# Changing a minibinder against aminodeoxychorismate lyase

The starting design is a 66-residue minibinder that rests its second and third helices against a helix and nearby strand of aminodeoxychorismate lyase from Bacillaceae. All structures and binding effects here are computed predictions, not measurements.

Target sequence: MYLYVNGSFMKEEDVRLSPFDHGFLYGLGLFETFRTYEGHPFLLDDHFQRLHESAEEMNIKLPPYSRLRTSVIIKELLRLNGLNDGYFRWNISAGERGIGLTTETYEEPVTIVFVKPLPQSMPDQKKASTLTLRRNNPEGAYRLKSHHYLNNILGKRELGNAPGEEGIFLTEDGFLSEGIVSNLFWVKNGGMYTPDLTCGCLNGITRQFVRASAVKEQIPVNEGRFPLEEALQADEVFVTNAIQEAVAVNEWDGQLFPGRDGALYKQIKEKFNKYTPGLWTRNELN

Starting binder: MDDDDDDDDLFDFLRSLLFAGRHHHSRGELEAIISAIVQAILNSEDDDEGEEFYRLYNAYMRLLRQ

Structure prediction before any mutation:
């Protein structure tokens, strides 16, 4: 497979990384995960806005991105790898600063863009289980999509080899947070609910799109701190991420839900069908 | 081609070569040209210049896909 590495396209076996990169030494790195639809990188402006805000928080100096340059990188990776569409990981490592913590700005980050084929089929429903492991608190004011994935890996280990299942984190004080790789939504009496960011969940780009789409459809959207029991008593439950879009939950801790047959779930899926081929930002929703 | 050449000279050359048509391009030649255009876009600091190369990119990609 060909990768993009700091201005160059090279085969994966030719890539060399510095052992003095603080992404390796201290986990100081960020990433965005997205997919293309007919070559179009859905919501890429929103992904890169979050990436740049997170880089600023980590004192990593990123150049400004343009749609032109980033589109060309994505299209060239698709061409070089013989793909019509792909699953992309746009990865930033902080770069070299020697051994030891520093307060200096990381002026020379390493950008690596990975691509792989999309799965032949995407699930439209899955099961959920509440994890006993809690979601840790963000290290700063909000959750970064950083390389610090030990909490997620341990959650995945608790879930076990359970294909077609998502683990749901609670906060340390017992409120709903997010899935291992997804944001959580539920529907009650025609209103849509999702944990607010004080629950330590990622402000997912797909989460933002779903919320904005609901507003355009005049569906009430409620964010807050909610106990598990409110979601278990919901009319519909679904989870979101940038690769799988929205995936309905048909069973959670033994509680049954409509799954893919949920009315608001279907309404939200229609918004993906309409916008995935061409939308750059949720701010351009009609 | 000298690596110090102006990007405008490269653009004019590749634009002129485009109008030579498919009859003058093997698949390998098209891929090499496309790779060169991608590097010109990535090395461009002027968005207007990058956009001109992007139009060339699209034109050569159409030839490759025929």
């Amino acid at each position: 497979m060909y990768l993009y590495v700091n201005g160059s396209f090279m085969k994966e076996e030719d890539v060399r990384l510095s052992p003095f990169d603080h992404g390796f030494l201290y986990g100081l790195g960020l990433f965005e995960t997205f997919r293309t639809y007919e070559g179009h990188p859905f919501l890429l402006d929103d992904h890169f806005q979050r990436l740049h805000e997170s880089a600023e928080e980590m004192n990593i100096k990123l150049p400004p991105y343009s749609r032109l340059r980033t589109s060309v990188i994505i299209k060239e990776l698709l061409r070089l790898n013989g793909l019509n569409d792909g699953y992309f990981r746009w990865n930033i490592s902080a770069g070299e600063r020697g051994i030891g913590l520093t307060t200096e700005t990381y002026e020379e980050p390493v950008t690596i863009v990975f691509v792989k084929p999309l799965p032949q089929s995407m699930p439209d429903q899955k099961k959920a289980s509440t994890l006993t492991l809690r979601r840790n608190n963000p290290e700063g004011a909000y959750r970064l999509k950083s390389h610090h994935y030990l909490n997620n890996i341990l959650g995945k280990r608790e879930l076990g080899n359970a294909p077609g299942e998502e683990g749901i984190f609670l906060t340390e004080d017992g409120f709903l947070s997010e899935g291992i790789v997804s944001n959580l939504f539920w529907v009650k009496n025609g209103g849509m609910y999702t944990p607010d960011l004080t629950c330590g969940c990622l402000n997912g780009i797909t989460r933002q799109f779903v919320r904005a789409s609901a507003v355009k459809e005049q569906i009430p959207v409620n964010e807050g701190r909610f106990p598990l029991e409110e979601a278990l008593q919901a009319d519909e439950v679904f989870v979101t991420n940038a690769i799988q879009e929205a995936v309905a939950v048909n069973e959670w801790d033994g509680q049954l839900f409509p799954g893919r047959d949920g009315a608001l779930y279907k309404q939200i899926k229609e918004k993906f069908n309409k916008y995935t081929p061409g939308l750059w930002t949720r701010n351009e929703l009609n | 081609m000298d690596d110090d050449d102006d990007d405008d000279d490269l653009f004019d050359f590749l634009r002129s070569l485009l109008f030579a048509g498919r009859h003058h391009h093997s698949r390998g030649e098209l891929e090499a040209i496309i790779s060169a255009i991608v590097q010109a876009i990535l090395n461009s600091e002027d968005d207007d210049e990058g956009e001109e190369f992007y139009r060339l990119y699209n034109a050569y990609m159409r030839l490759l896909r025929q």

From the binder's second helix, Val38, Ile41 and Leu42 cover a hydrophobic patch formed by target Phe9, Leu68, Val72 and Ile73, while Ile34 and Ser35 meet target Arg79. From the third, Glu51, Tyr54, Tyr57 and Met61 follow the target helix from Leu68 to Arg79. Below, residues belong to the binder unless marked as the target's.

## Alanine at 38

Would alanine in place of Val38 alter binding? Yes, it is predicted to be stronger. Valine touches target Phe9, Val72 and Glu76, whereas alanine keeps only Glu76. However, Leu42 now reaches target Val72, Tyr54 meets target Ser71, and Tyr57 hydrogen-bonds to the backbone of target Glu76. A smaller side chain may let the helices settle closer. This design becomes the incumbent, the best so far and the base for further changes.

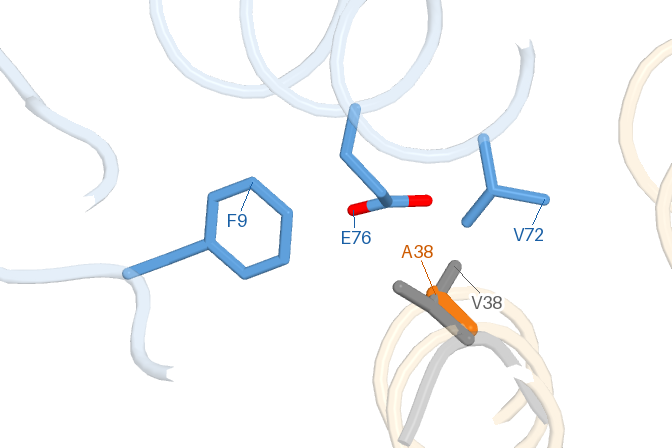
Alanine (orange) in place of Val38 (gray), with target Phe9, Val72 and Glu76 (blue). Only one of the repeated predictions is pictured each time, with dashes for its possible hydrogen bonds; the text counts only contacts that most of the models share.

## Tyrosine at 41, aspartate at 57 and 58

Is binding lower or higher with tyrosine in place of Ile41 and aspartates in place of Tyr57 and Asn58? Far lower, by prediction, and no reliable pose emerges. In the incumbent, Ile41 covers target Leu68 and Val72, Tyr57 lies against target Lys75 and Glu76, and Asn58 hydrogen-bonds to that lysine. Crowding at 41 or added negative charge near target Glu76 could be responsible.

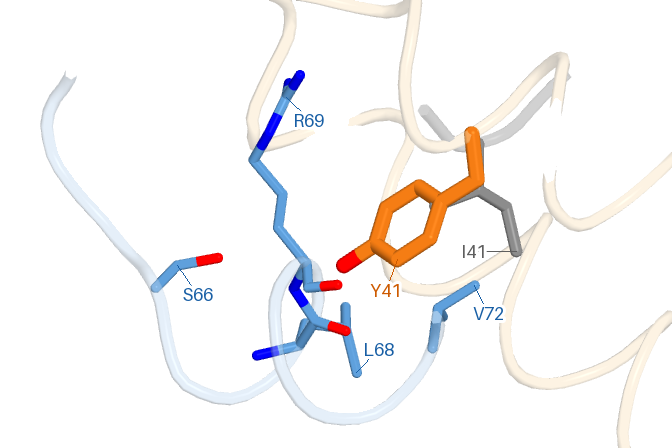
Tyrosine in place of Ile41, with target Leu68, Arg69 and Val72.

## Glutamate at 47

Does glutamate in place of Asp47 sacrifice binding strength? No, predicted strength is preserved. Either acid, early in the third helix, only grazes target Leu68, and the change is not kept.

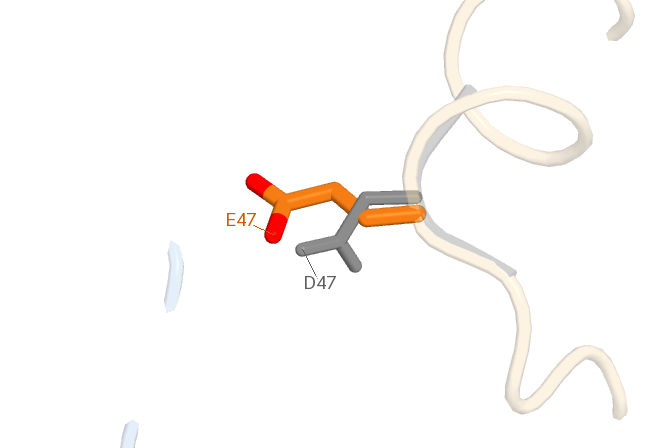
Glutamate in place of Asp47, with no target residue close enough to draw.

## Tyrosine at 31, glutamine at 42, aspartate at 51, leucine at 57

Is the binder stickier with tyrosine in place of Glu31, glutamine for Leu42, aspartate for Glu51 and leucine for Tyr57? No, it is predicted to be far less sticky, with no dependable placement. Leu42 normally nestles against target Phe9, Val72 and Ile73, where polar glutamine may fit poorly. Leucine also cannot reproduce Tyr57's hydrogen bonding to target Glu76, so the blame may be shared.

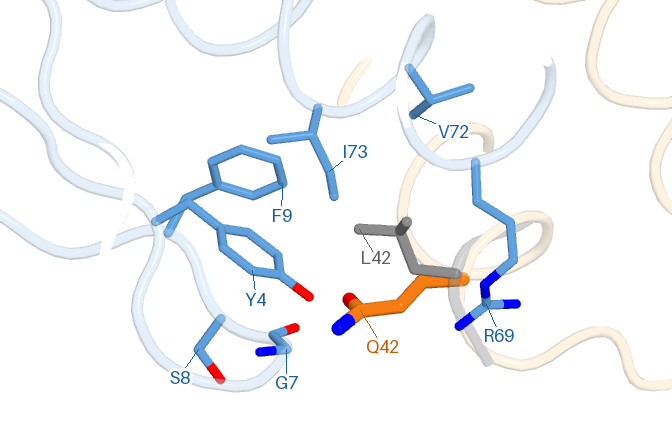
Glutamine in place of Leu42, overlaid on the earlier pose, with target Phe9, Arg69, Val72 and Ile73.

## Lysine at 39, phenylalanine at 42, glycine at 44

How is binding affected by lysine in place of Gln39, phenylalanine for Leu42 and glycine for Ser44? Negatively, in the model. Lysine loses Gln39's hydrogen bond to the backbone of target Gly7. Phenylalanine stays on the hydrophobic patch but loses target Arg69, while glycine preserves the loop's backbone bond to that arginine. Either loss could matter.

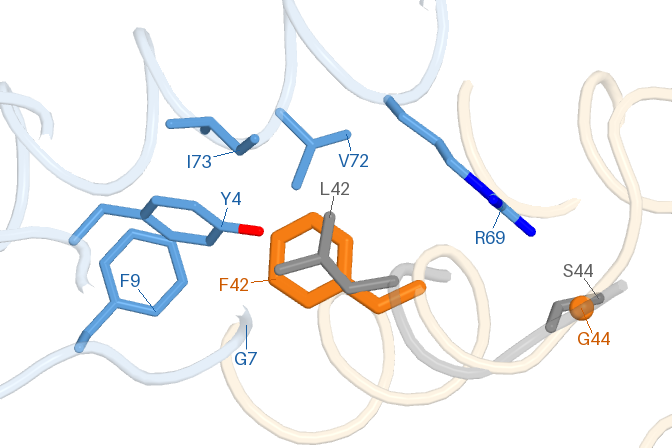
Phenylalanine in place of Leu42 and glycine for Ser44, with target Phe9, Arg69, Val72 and Ile73.

## Tryptophan at 35, valine at 39, arginine at 50, isoleucine at 51

Does binding go down with tryptophan in place of Ser35, valine for Gln39, arginine for Gly50 and isoleucine for Glu51? Yes, predicted binding falls sharply, and the pose becomes uncertain. The side chains that hydrogen-bond to target Arg79 and Gly7 are replaced, and bulky residues occupy the formerly small positions 35 and 50, possibly crowding the interface.

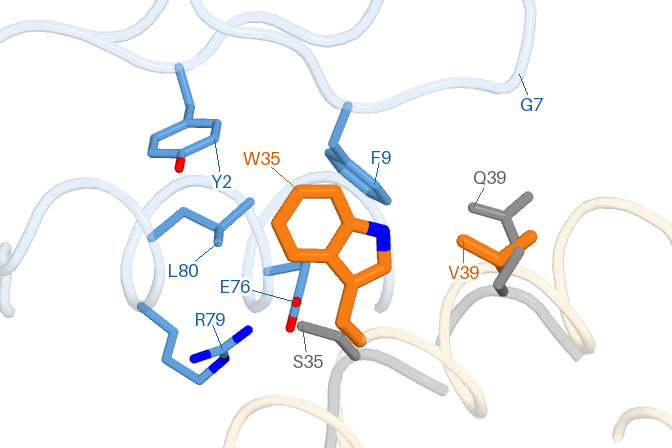
Tryptophan in place of Ser35 and valine for Gln39, with target Gly7, Phe9, Glu76 and Arg79.

## Valine at 41 and 44, glutamate at 47, alanine at 50

Would valines in place of Ile41 and Ser44, glutamate for Asp47 and alanine for Gly50 make a difference? Yes, modelled binding is stronger. Val41 gives up target Leu68, keeps target Val72 and gains a backbone hydrogen bond to target Arg69, as Leu42 loses its own. Val44 retains the loop's bond to that arginine, Ala50 brushes it, and Glu47 forms a salt bridge with it.

Glu47 makes no real difference alone, so its neighbours may help position it. All four changes enter the incumbent.

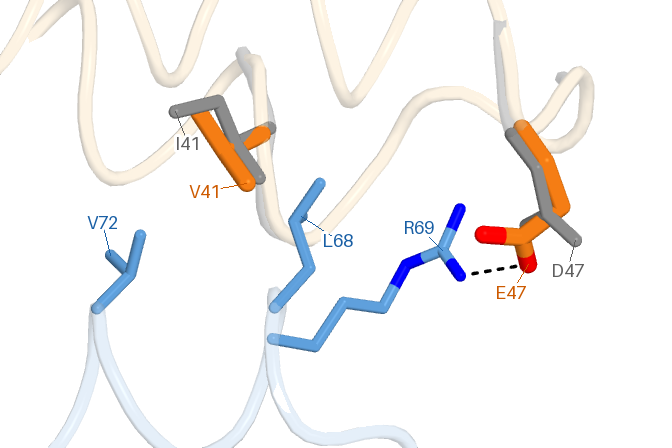
Valine in place of Ile41 and glutamate for Asp47, with target Leu68, Arg69 and Val72.

## Serine at 38, glutamate at 41, alanine at 51

Is binding lower or higher with serine in place of Ala38, glutamate for Val41 and alanine for Glu51? Much lower, according to the prediction, which finds no convincing arrangement. Burying a charge where Val41 meets target Val72 is a plausible cause, though trimming Glu51 beside target Leu68 or adding polarity at 38 may contribute.

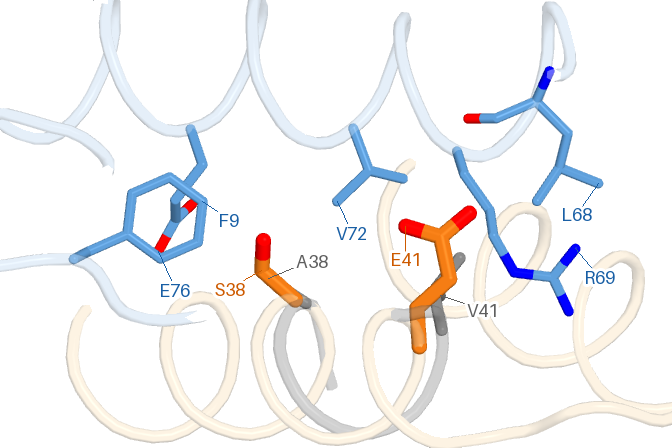
Glutamate in place of Val41 and serine for Ala38, overlaid on the earlier pose, with target Leu68, Val72 and Glu76.

## Tyrosine at 19, arginine at 20, phenylalanine at 57

Do tyrosine in place of Phe19, arginine for Ala20 and phenylalanine for Tyr57 sacrifice strength? No, predicted strength improves. Phe57 gives up hydrogen bonding to target Glu76 but still lies against it and target Lys75, and now reaches target Val72. That packing may explain the gain, although the first-helix changes, which make no lasting target contact, could act indirectly. All three are carried forward.

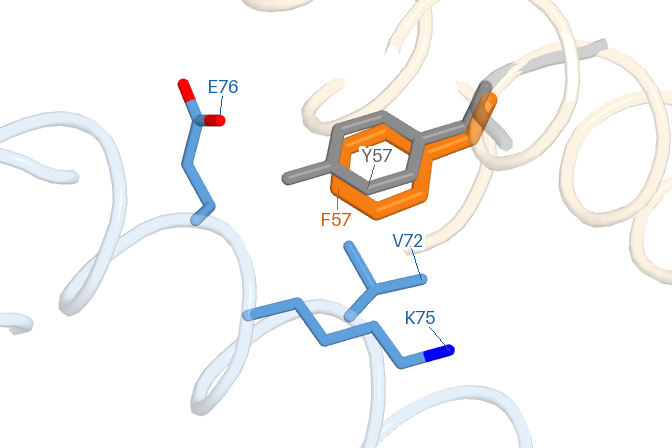
Phenylalanine in place of Tyr57, with target Val72, Lys75 and Glu76.

## Proline at 35, isoleucine at 41, glycine at 46

Do proline in place of Ser35, isoleucine for Val41 and glycine for Asp46 make the binder stickier? No, it is modelled as far less sticky. Proline touches target Arg79 but loses serine's hydrogen bonds to it and target Glu76. Glu31's salt bridge to that arginine and Phe57's contact with target Val72 also vanish. Ile41 keeps valine's contacts and Gly46 only skims target Arg69, so proline distorting the second helix is a reasonable suspicion.

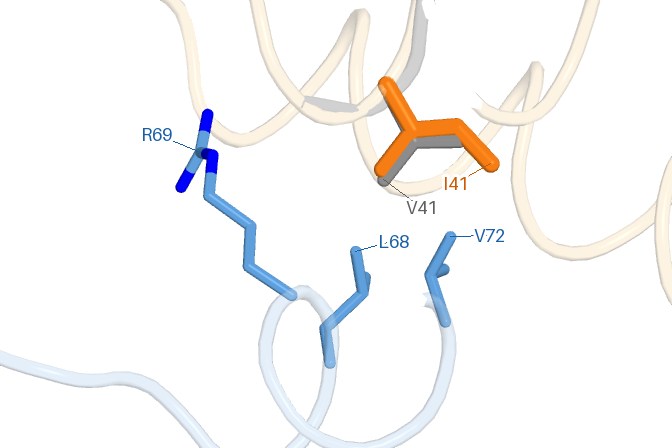
Isoleucine in place of Val41, with target Leu68, Arg69 and Val72.

## Alanine at 35

How is binding affected by alanine in place of Ser35? Hardly at all, by prediction. Alanine makes only glancing contact with target Glu76 and Arg79, suggesting that serine's hydrogen bonds are dispensable and that the proline design suffers for another reason. The incumbent keeps serine.

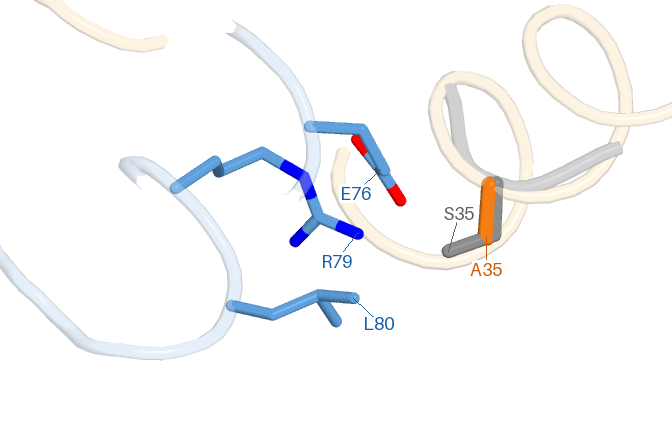
Alanine in place of Ser35, with target Glu76, Arg79 and Leu80.

## Arginine at 38, aspartate at 45, lysine at 47

Does binding drop with arginine in place of Ala38, aspartate for Glu45 and lysine for Glu47? Yes, the predicted drop is steep, leaving no trustworthy pose. Arginine probably overfills alanine's space beside target Glu76, despite their opposite charges. Lysine may also repel target Arg69, Glu47's salt-bridge partner.

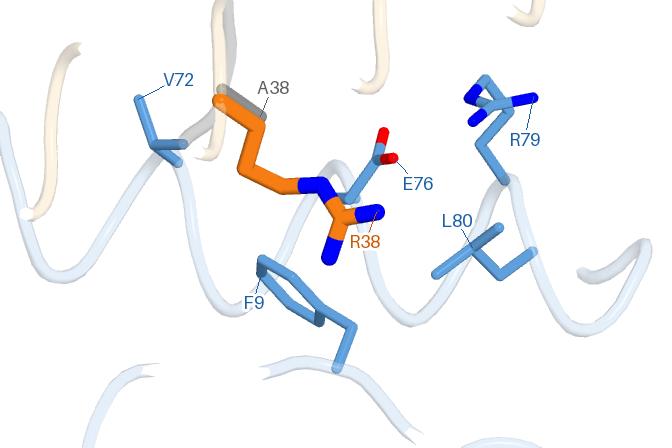
Arginine in place of Ala38, overlaid on the earlier pose, with target Phe9, Val72 and Glu76.

## Arginine at 31

Would arginine in place of Glu31 leave binding any different? Yes, it is predicted to be weaker. The salt bridge from the second helix to target Arg79 gives way to neighbouring positive charges. Since this change comes alone, it suggests that charge matters here.

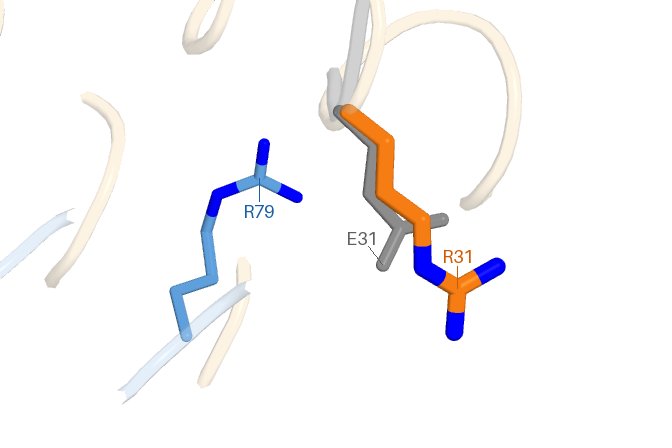
Arginine in place of Glu31, with target Arg79.

## Histidine at 21

Is binding lower or higher with histidine in place of Gly21? Lower, in the model. Neither loop residue holds onto the target, yet Phe57 loses target Val72. Glycine may permit a turn that helps align the helices.

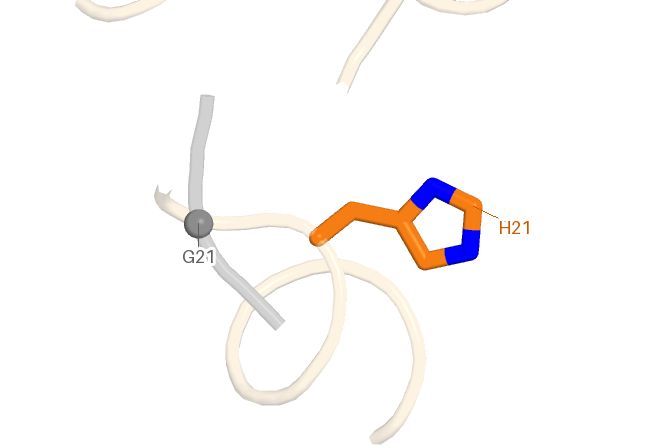
Histidine in place of Gly21, with the old binder overlaid on the new pose and no target residue nearby.

## Tyrosine at 11

Does tyrosine in place of Phe11 cost binding strength? Yes, predicted strength falls. Neither ring makes sustained target contact from the first helix. Target Val72 gains Leu42 and loses Phe57, hinting at a shift in packing, but the contacts offer no direct explanation.

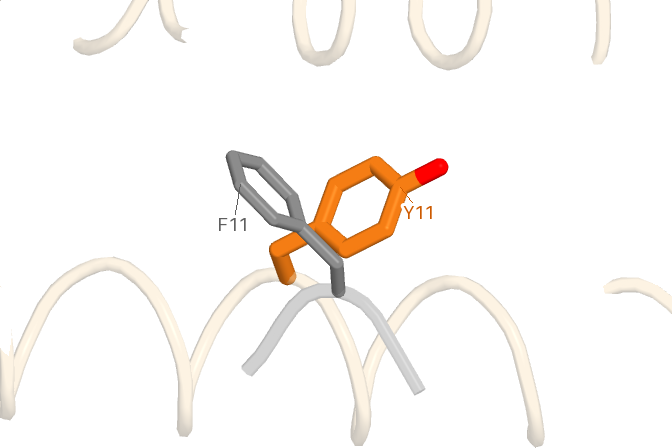
Tyrosine in place of Phe11, with no target residue close enough to draw.

## Serine at 2

Does serine in place of Asp2 make the binder stickier? No, it is predicted to be about equally sticky. Neither residue engages the target from the start of the first helix, and the incumbent stands.

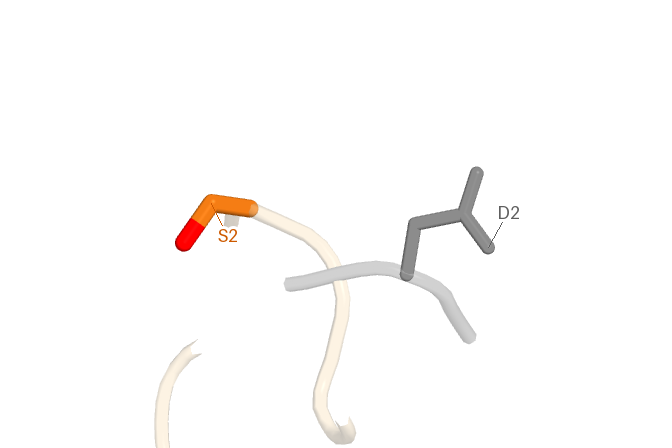
Serine in place of Asp2, with the old binder overlaid on the new pose and no target residue nearby.

## What this target wants

The best design carries Tyr19, Arg20, Ala38, Val41, Val44, Glu47, Ala50 and Phe57. It is predicted to bind far better than the start, with a confidently modelled interface.

Final binder: MDDDDDDDDLFDFLRSLLYRGRHHHSRGELEAIISAIAQAVLNVEDEDEAEEFYRLFNAYMRLLRQ

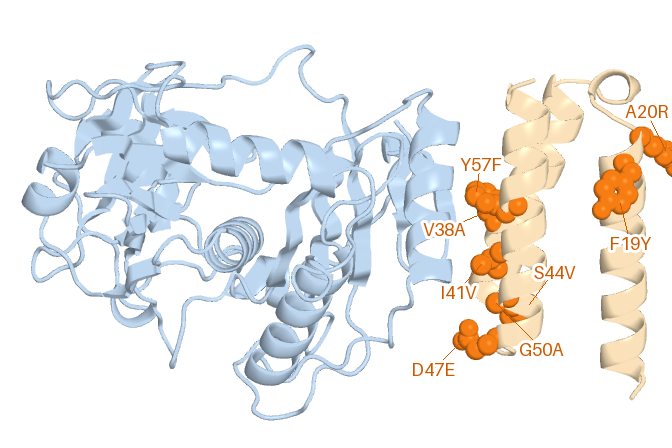
The final complex, with the target pale blue, the binder pale orange and changed side chains as orange spheres.

The predictions favor a compact hydrophobic centre: small Ala38 against target Glu76, Val41 on target Val72, and Leu42 on target Phe9 and Ile73. Aromatic Tyr54 and Phe57 cover target Val72 from the third helix, with Glu51 resting on target Leu68.

Around that centre, they favor acids facing arginines, with Glu31 at target Arg79 and Glu47 at target Arg69, the latter alongside its accompanying changes. Gln39 and Asn58 supply hydrogen bonds to target Gly7 and Lys75, and position 35 accepts serine or alanine.

They disfavor arginine at 31 and, away from the interface, histidine at 21 and tyrosine at 11. Proline or bulk at 35, arginine at 38, polar side chains at 41 or 42, and lysine at 47 also look risky, though each appears only in combination with other changes.